Interviewer: Which surface of the target does the binder cover?

Designer: The target is a BON domain-containing protein from Enterobacteriaceae. The starting nanobody covers one face of a helix with an exposed tryptophan and reaches a lysine in a nearby loop. Every structure and outcome here is a computed prediction, unchecked by experiment.

Interviewer: These are the sequences, each numbered sequentially, without any antibody numbering scheme.

Target: HADRHDSNEPVTDTWITTKVKADLLASSNVPGTEIKVETVNGVVSLSGTVASQAEKDKAVTTAKGIKGVTRVDAAALKVSAAAKR

Starting nanobody: QVQLQESGGGLVQAGGSLRLSCAASGSIDDDDLMTWYRQAPGKQREWVATMTGSGVKLYASSVEGRFTLSRDNAKNTVYLQMNSLKPEDTAVYYCNLQEPRNSYWGQGTQVTVSS

The two are predicted to dock like this:
């Protein structure tokens, strides 16, 4: 068979990253905004811009619910000026 | 243990279309990710597209708008419809099934796009 078991460690953080991205896409329609997702040893970092604090909170909650996630760092995820007062 | 078999590759002229298939030997769980990668000669393996077990689709920016994922759940098969093919799409295309701690790979199918 073509694949080897011992190649899966980088895939584990990659799985988390891909799953977070997929669930964010599925959970809301946020046109014109892209949330960048990185995962290192189960810590998910979210960055980019969302339209409101409610969308930021939803992104964080969604990421926290993914298997293997130990912490979510969203300090670099900014809310657009129209939504924040 | 899951086995993956890719098919549908071949030679096509630029601007043409191909549909790749990735058939899995077992059921696909909602947490599983079915991913296409490609590797051109002399280059690193490149992520192309991922479909989740729940049906959400993600694409690399280089292929978005040209490639489309679909699936047939009865056959445990994911398809990659490749339209508007370019010579730069020439590569061996690999199907990958990712679980949280393990992955499984097919043997790959060659896609060659001539100018």
């Amino acid at each position: 068979h073509a694949d080897r078991h011992d190649s899966n460690e980088p895939v584990t953080d990659t799985w988390i990253t891909t799953k977070v991205k997929a669930d964010l896409l599925a959970s809301s329609n946020v046109p014109g905004t892209e949330i960048k997702v990185e995962t290192v040893n189960g810590v998910v970092s979210l960055s980019g811009t969302v339209a409101s604090q409610a969308e930021k909170d939803k992104a964080v909650t969604t990421a926290k619910g993914i298997k293997g996630v130990t912490r979510v760092d969203a300090a670099a995820l900014k809310v657009s000026a129209a939504a924040k007062r | 243990q899951v086995q993956l078999q890719e098919s549908g590759g071949g030679l096509v002229q630029a601007g043409g279309s191909l549909r790749l298939s990735c058939a899995a030997s077992g059921s696909i769980d909602d947490d599983d990710l079915m991913t296409w990668y490609r590797q051109a000669p002399g280059k690193q393996r490149e992520w192309v597209a991922t479909m989740t077990g729940s049906g959400v689709k993600l694409y690399a920016s280089s292929v978005e708008g040209r490639f489309t994922l679909s699936r047939d759940n009865a056959k445990n098969t994911v398809y990659l419809q490749m339209n508007s093919l370019k010579p730069e799409d020439t590569a061996v295309y690999y199907c990958n099934l990712q679980e949280p701690r393990n992955s499984y790979w097919g043997q790959g199918t060659q896609v060659t796009v001539s100018s």

The starting nanobody is our parent sequence until a mutant outranks it. What is the expected outcome of tyrosine in place of Asp31, in CDR1? The aspartate rests on the target's Trp15, hydrogen-bonds to it through the backbone and forms a salt bridge with Lys67.

Designer: Diminished binding is predicted. No reliable placement emerges for the mutant. The ring may be too bulky beside Trp15.

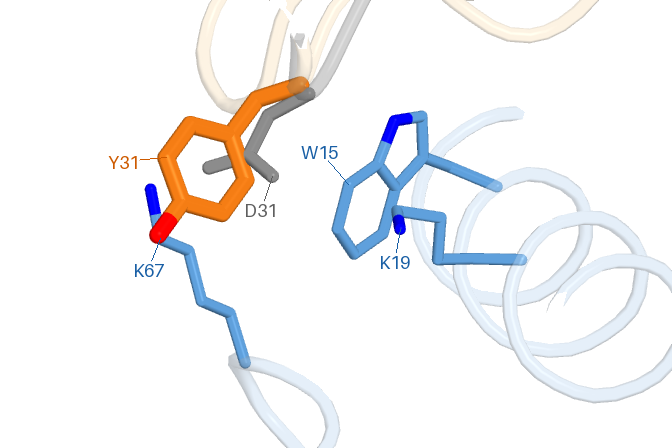
Tyrosine in place of Asp31, overlaid on the parent pose near Trp15, Lys19 and Lys67, with the old side chain gray, the new one orange and target residues blue. These views use one predicted model apiece and draw its polar contacts as dashes; the text goes by what most predictions agree on, which may be fewer bonds.

Interviewer: With phenylalanine in place of that same Asp31, is the complex more or less stable?

Designer: Less stable, by prediction, and again the pose is uncertain. That suggests the trouble goes beyond tyrosine's hydroxyl.

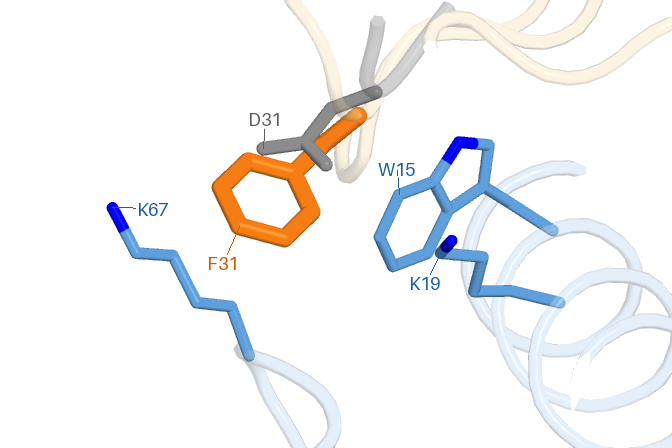
Phenylalanine in place of Asp31, with the target's Trp15, Lys19 and Lys67.

Interviewer: Before I order tyrosine in place of Asp31 together with lysine in place of Gln98, does that hurt binding? Gln98, in CDR3, grazes the target's Thr14 and Trp15.

Designer: Yes, predicted binding suffers, with no dependable pose. The tyrosine does that alone, so this says little about the lysine.

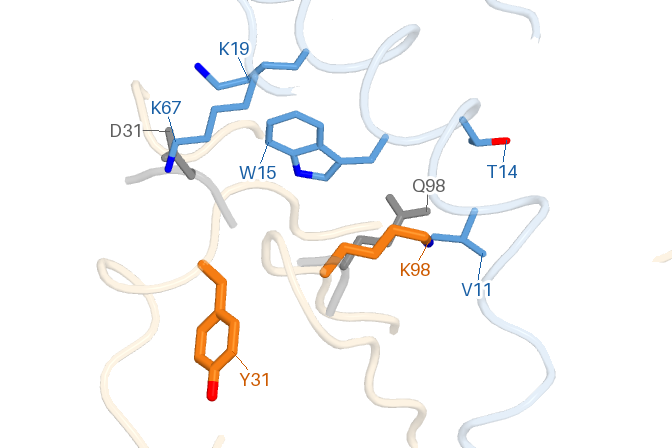
Tyrosine in place of Asp31 and lysine in place of Gln98, overlaid on the parent pose near the target's Thr14, Trp15 and Lys67.

Interviewer: How would you categorise aspartate in place of Glu99, a CDR3 residue that only brushes the target's Trp15?

Designer: Affinity-enhancing, as modelled. Asp99 forms a salt bridge with the target's Arg4, in the N-terminal loop. The binder's charge is unchanged, so the shorter side chain presumably positions the carboxylate better. This becomes the parent sequence.

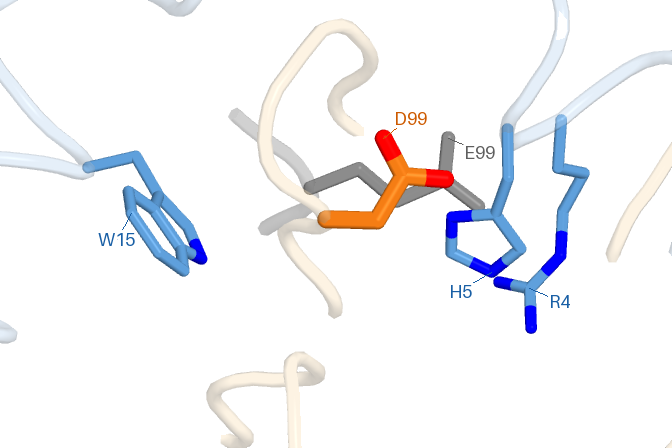
Aspartate in place of Glu99, with the old binder overlaid on the new pose near the target's Arg4, His5 and Trp15.

Interviewer: Suppose I claim that glycine in place of Asp99, the partner of that arginine, makes a better binder. Do you agree?

Designer: I disagree; it is predicted to bind worse. Glycine merely grazes the target's Trp15, and the lost salt bridge is the likely cost.

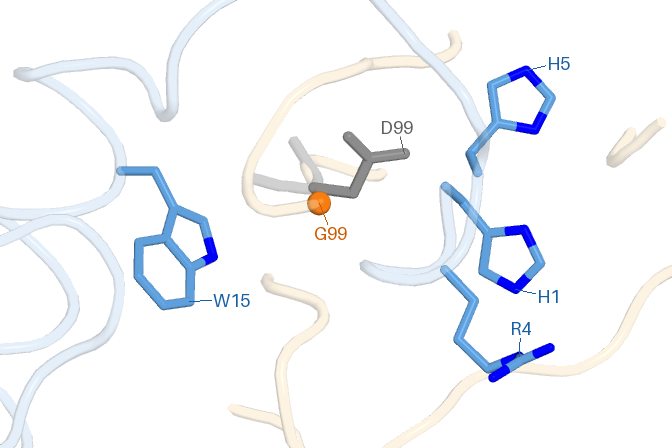
Glycine in place of Asp99, with the target's Arg4, His5 and Trp15.

Interviewer: What do you expect from isoleucine in place of Leu33 plus tyrosine in place of Arg101? Leu33 sits against the target's Trp15 and Thr18. Arg101 touches its Glu9 and Val11 and hydrogen-bonds to the Glu9 backbone.

Designer: Binding is predicted to improve. Ile33 keeps the same partners, Tyr101 lies along the target's His5, Glu9, Pro10 and Val11, and the binder's Pro100 gains a backbone hydrogen bond to Thr12. A broad ring may suit that loop, though neither mutation can be credited alone. Both enter the parent sequence.

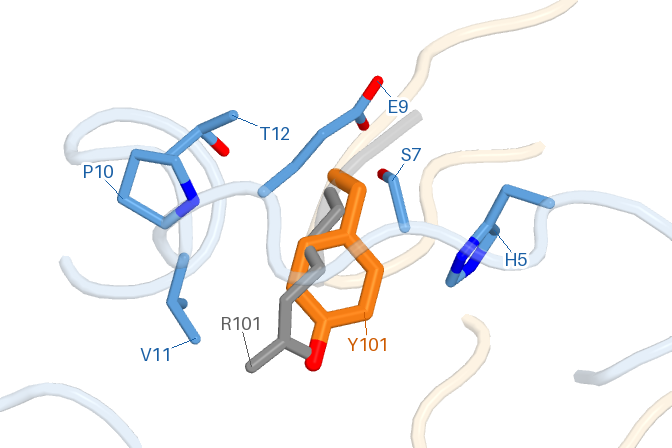
Tyrosine in place of Arg101, with the target's His5, Glu9, Pro10, Val11 and Thr12.

Interviewer: Gln98 now leans on the target's Thr14 and Trp15. Would methionine in place of Gln98 make the complex more or less stable?

Designer: More stable, the prediction says. Methionine keeps both contacts and adds the target's Thr18. A flexible, nonpolar chain probably fits the threonine methyls and tryptophan ring better than an amide does. It joins the parent sequence.

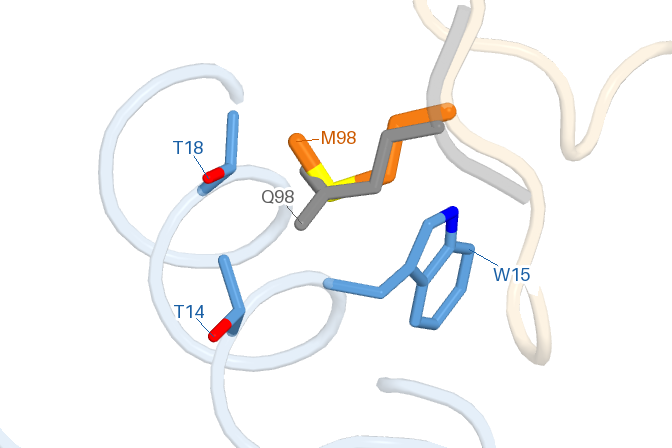
Methionine in place of Gln98, with the target's Thr14, Trp15 and Thr18.

Interviewer: Does arginine in place of Asp29 hurt binding? That CDR1 aspartate touches and hydrogen-bonds to the target's His1.

Designer: No, it is predicted to be essentially neutral. Arg29 lies against the target's Arg4 despite their like charges. Some contacts with His1, Ala22 and Ala26 disappear, while the binder's Tyr101 picks up the target's Ser7. The contacts don't explain why this evens out. We keep Asp29.

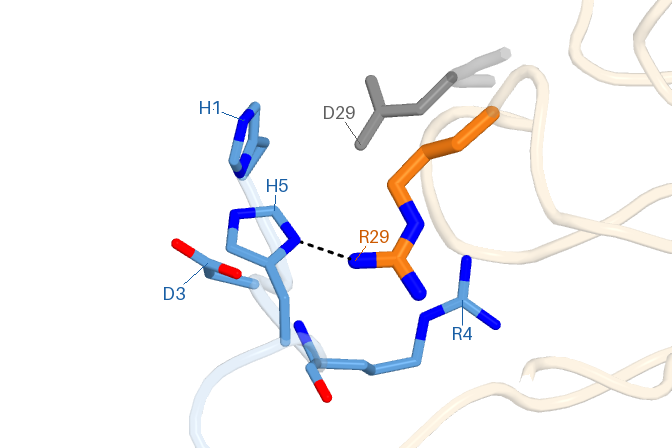
Arginine in place of Asp29, with the target's His1, Asp3, Arg4 and His5.

Interviewer: Categorise phenylalanine in place of Tyr101 combined with arginine in place of Tyr104. Tyr101 covers the target's His5 and Glu9 to Val11, while Tyr104 skims Arg4.

Designer: Strongly affinity-reducing, by prediction. Phe101 loses His5, and Arg104 finds no lasting partner. The binder's Val2 leaves Arg4, and its Asp29 and Asp32 lose hydrogen bonds to His1. The missing hydroxyl or a positive charge near Arg4 could be responsible.

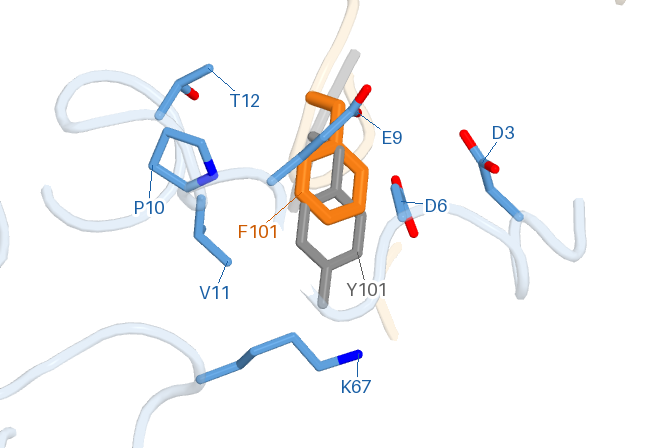
Phenylalanine in place of Tyr101, with the target's Glu9, Pro10, Val11 and Thr12.

Interviewer: Asp99 now touches the target's His1 as well as pairing with Arg4. My claim is that valine in place of Asp99 binds better.

Designer: I disagree; the modelled binding is far worse. Valine only brushes the target's Trp15, and the binder's Asp29 and Asp32 lose their bonds to His1. Without the carboxylate, the hold on the N-terminal loop seems to loosen.

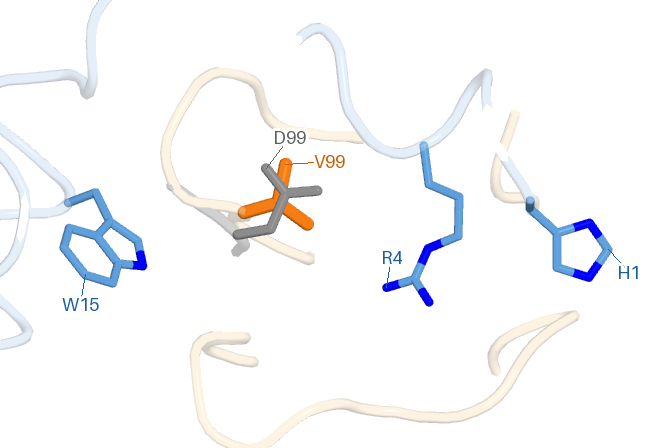
Valine in place of Asp99, with the target's His1, Arg4 and Trp15.

Interviewer: What is the expected outcome of asparagine in place of Asp31, which still contacts the target's Trp15 and Lys67?

Designer: Binding is expected to stay about the same. Asparagine keeps the packing and backbone hydrogen bond with Trp15. The Lys67 salt bridge goes, as do the bonds to His1, so these look dispensable. Given the aromatic mutants, size seems to matter more than charge here. Asp31 stays.

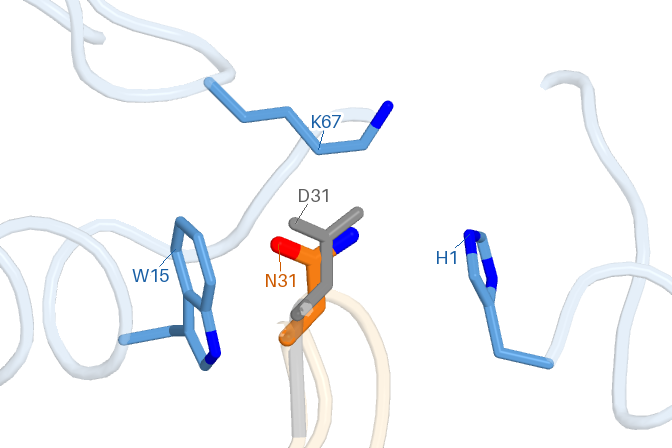
Asparagine in place of Asp31, with the target's His1, Trp15 and Lys67.

Interviewer: Ile33 nestles against the target's Trp15 and Thr18. With asparagine in place of Ile33, is the complex more or less stable?

Designer: It is computed to be less stable. Asparagine hardly reaches either residue, and the binder's Val56 loses the target's Ala26. A polar amide is probably a poor substitute for hydrocarbon on this patch.

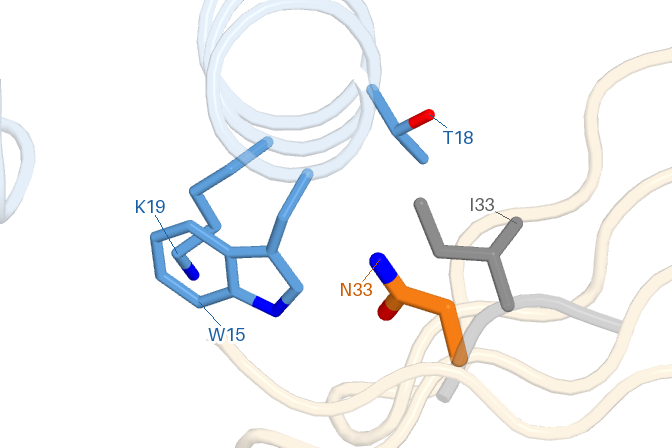
Asparagine in place of Ile33, with the target's Trp15, Thr18 and Lys19.

Interviewer: Would serine in place of Pro100 with phenylalanine in place of Tyr104 hurt binding? Pro100 touches the target's Val11, Trp15 and Lys67, and its backbone hydrogen-bonds to Thr12. Tyr104 has only glancing contact with Arg4.

Designer: Yes, predicted binding suffers badly. Ser100 keeps Thr12 and Trp15 and hydrogen-bonds to Lys67, but loses Val11. Phe104 settles against Arg4, while the binder's Tyr101 loses Glu9 and the His1 bonds go. Proline's rigid ring may brace CDR3, but the two mutations can't be separated.

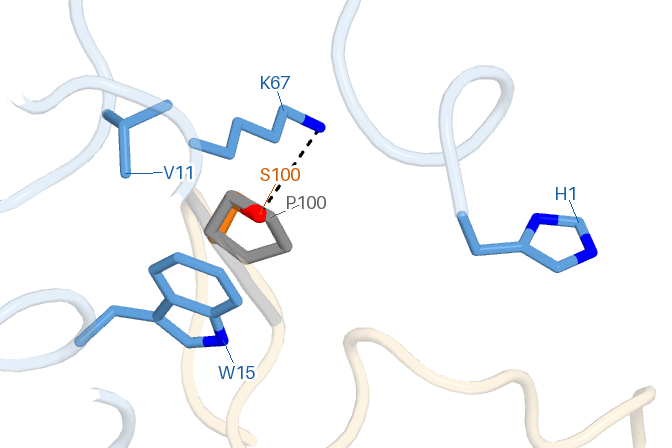
Serine in place of Pro100, with the target's Val11, Trp15 and Lys67.

Interviewer: Categorise tryptophan in place of Leu58, a CDR2 residue resting on the target's Ala22 and Leu25.

Designer: Affinity-enhancing, in the prediction. Trp58 keeps both and adds the target's Thr18 and Lys21, although the binder's Val56 loses Ala26. The small Ala22 probably leaves room for a wide ring to lie across the helix. The parent sequence takes this mutation.

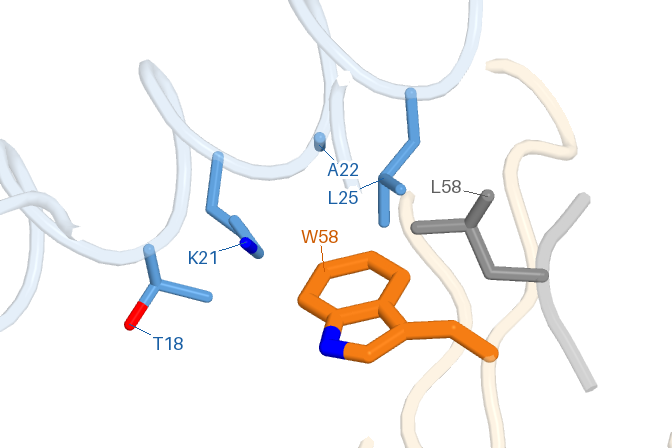
Tryptophan in place of Leu58, with the target's Thr18, Lys21, Ala22 and Leu25.

Interviewer: Val56 touches the target's Ala22, and Asp99 pairs with its Arg4. I claim that serine in place of Val56 plus leucine in place of Asp99 binds better. Agree?

Designer: No, it is predicted to bind far worse, and no trustworthy pose emerges. Losing the aspartate fits the earlier results at that position, but serine's share is unknown.

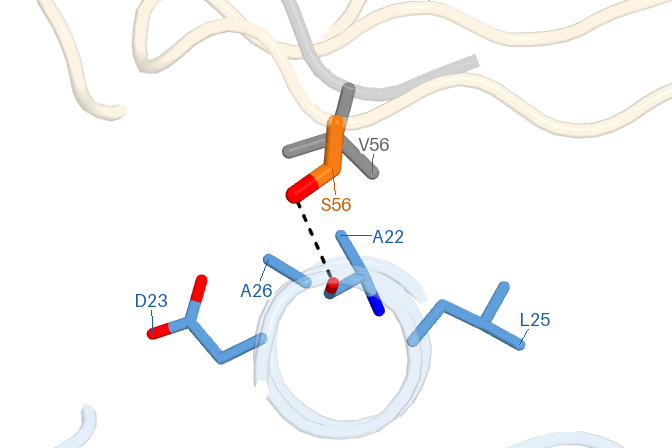
Serine in place of Val56, with the target's Ala22, Asp23, Leu25 and Ala26.

Interviewer: What do you expect from tyrosine in place of Leu97, at the base of CDR3, where leucine just grazes the target's Arg4?

Designer: The prediction is diminished binding. Tyrosine makes no persistent target contact. The binder's Val2 and Asp32 lose their packing and salt bridge with Arg4, respectively, and its Asp31 switches from Lys67 to Lys19. The larger ring may act indirectly, by displacing its neighbours.

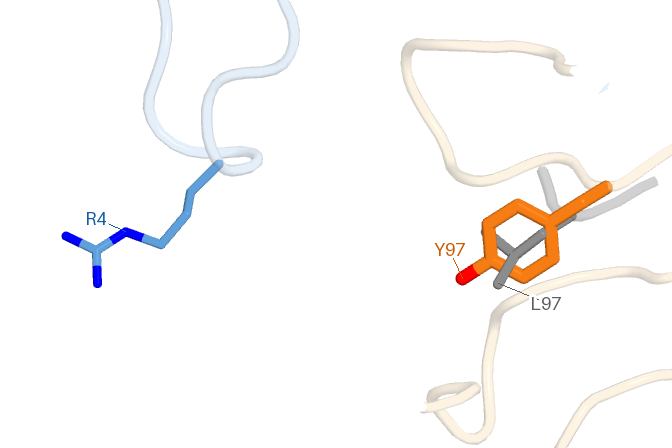
Tyrosine in place of Leu97, with the target's Arg4.

Interviewer: Would isoleucine in place of Asp99, which pairs with the target's Arg4, leave the complex more or less stable?

Designer: Less stable, as modelled. Isoleucine lies against Arg4 but cannot pair with its charge, the likely reason. In the binder, Ser27 gains a hydrogen bond to Arg4, Asn102 loses one, Pro100 leaves Lys67, and Asp31 again switches to Lys19.

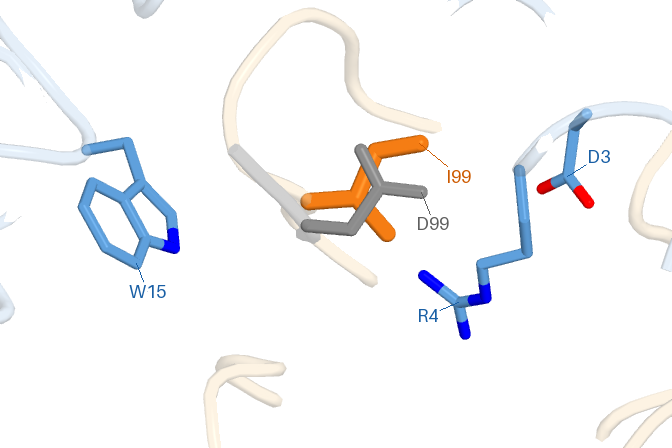
Isoleucine in place of Asp99, with the target's Asp3, Arg4 and Trp15.

Interviewer: Before I order phenylalanine in place of Met98 with asparagine in place of Tyr101, does that hurt binding? Met98 contacts the target's Thr14, Trp15 and Thr18, and Tyr101 spans its His5, Glu9, Pro10 and Val11.

Designer: Yes, predicted binding suffers greatly. Phe98 keeps methionine's partners, but Asn101 only skims Val11 and Thr12. The pose shifts, and the binder's Val2, Asp32 and Asp99 all lose Arg4. Losing tyrosine's broad surface is a plausible cause, though phenylalanine's bulk could contribute.

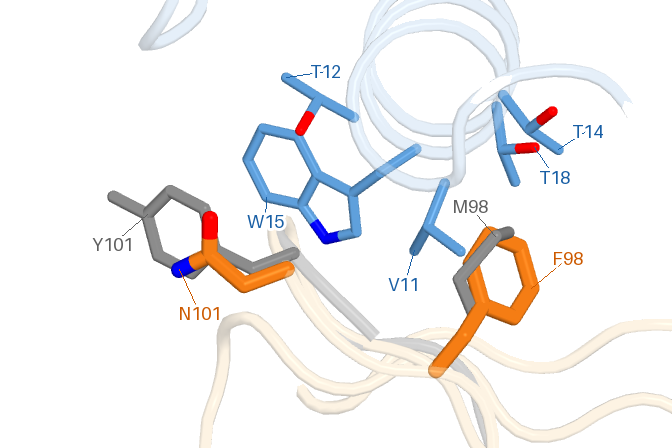
Phenylalanine in place of Met98 and asparagine in place of Tyr101, with the old binder overlaid on the new pose near the target's Val11, Thr14, Trp15 and Thr18.

Interviewer: Which design comes out best overall?

Designer: The one carrying Ile33, Trp58, Met98, Asp99 and Tyr101. Its predicted binding is far better than the starting nanobody's, with moderate confidence in the interface.

Final nanobody: QVQLQESGGGLVQAGGSLRLSCAASGSIDDDDIMTWYRQAPGKQREWVATMTGSGVKWYASSVEGRFTLSRDNAKNTVYLQMNSLKPEDTAVYYCNLMDPYNSYWGQGTQVTVSS

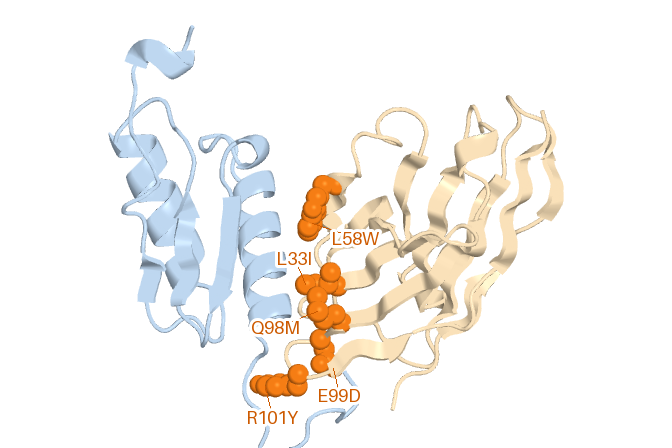
The whole final complex, with the target pale blue, the binder pale orange and side chains that differ from the start as orange spheres.

Interviewer: What does this target want from a binder?

Designer: The predictions favor nonpolar cover along the target's helix: isoleucine at binder position 33 and methionine at 98 against Trp15 and Thr18, and tryptophan at 58 across Thr18, Lys21, Ala22 and Leu25. On the N-terminal loop, they favor aspartate at 99 to pair with the target's Arg4. Proline at 100 and tyrosine at 101 line the same loop and look worth keeping, although that evidence comes from paired mutations.

Binder position 31 does best with a small polar residue, charged or not, and position 29 tolerates a charge reversal. The predictions argue against aromatic rings at 31, tyrosine at 97, a polar amide at 33, and trading Asp99 for glycine or a hydrophobic side chain.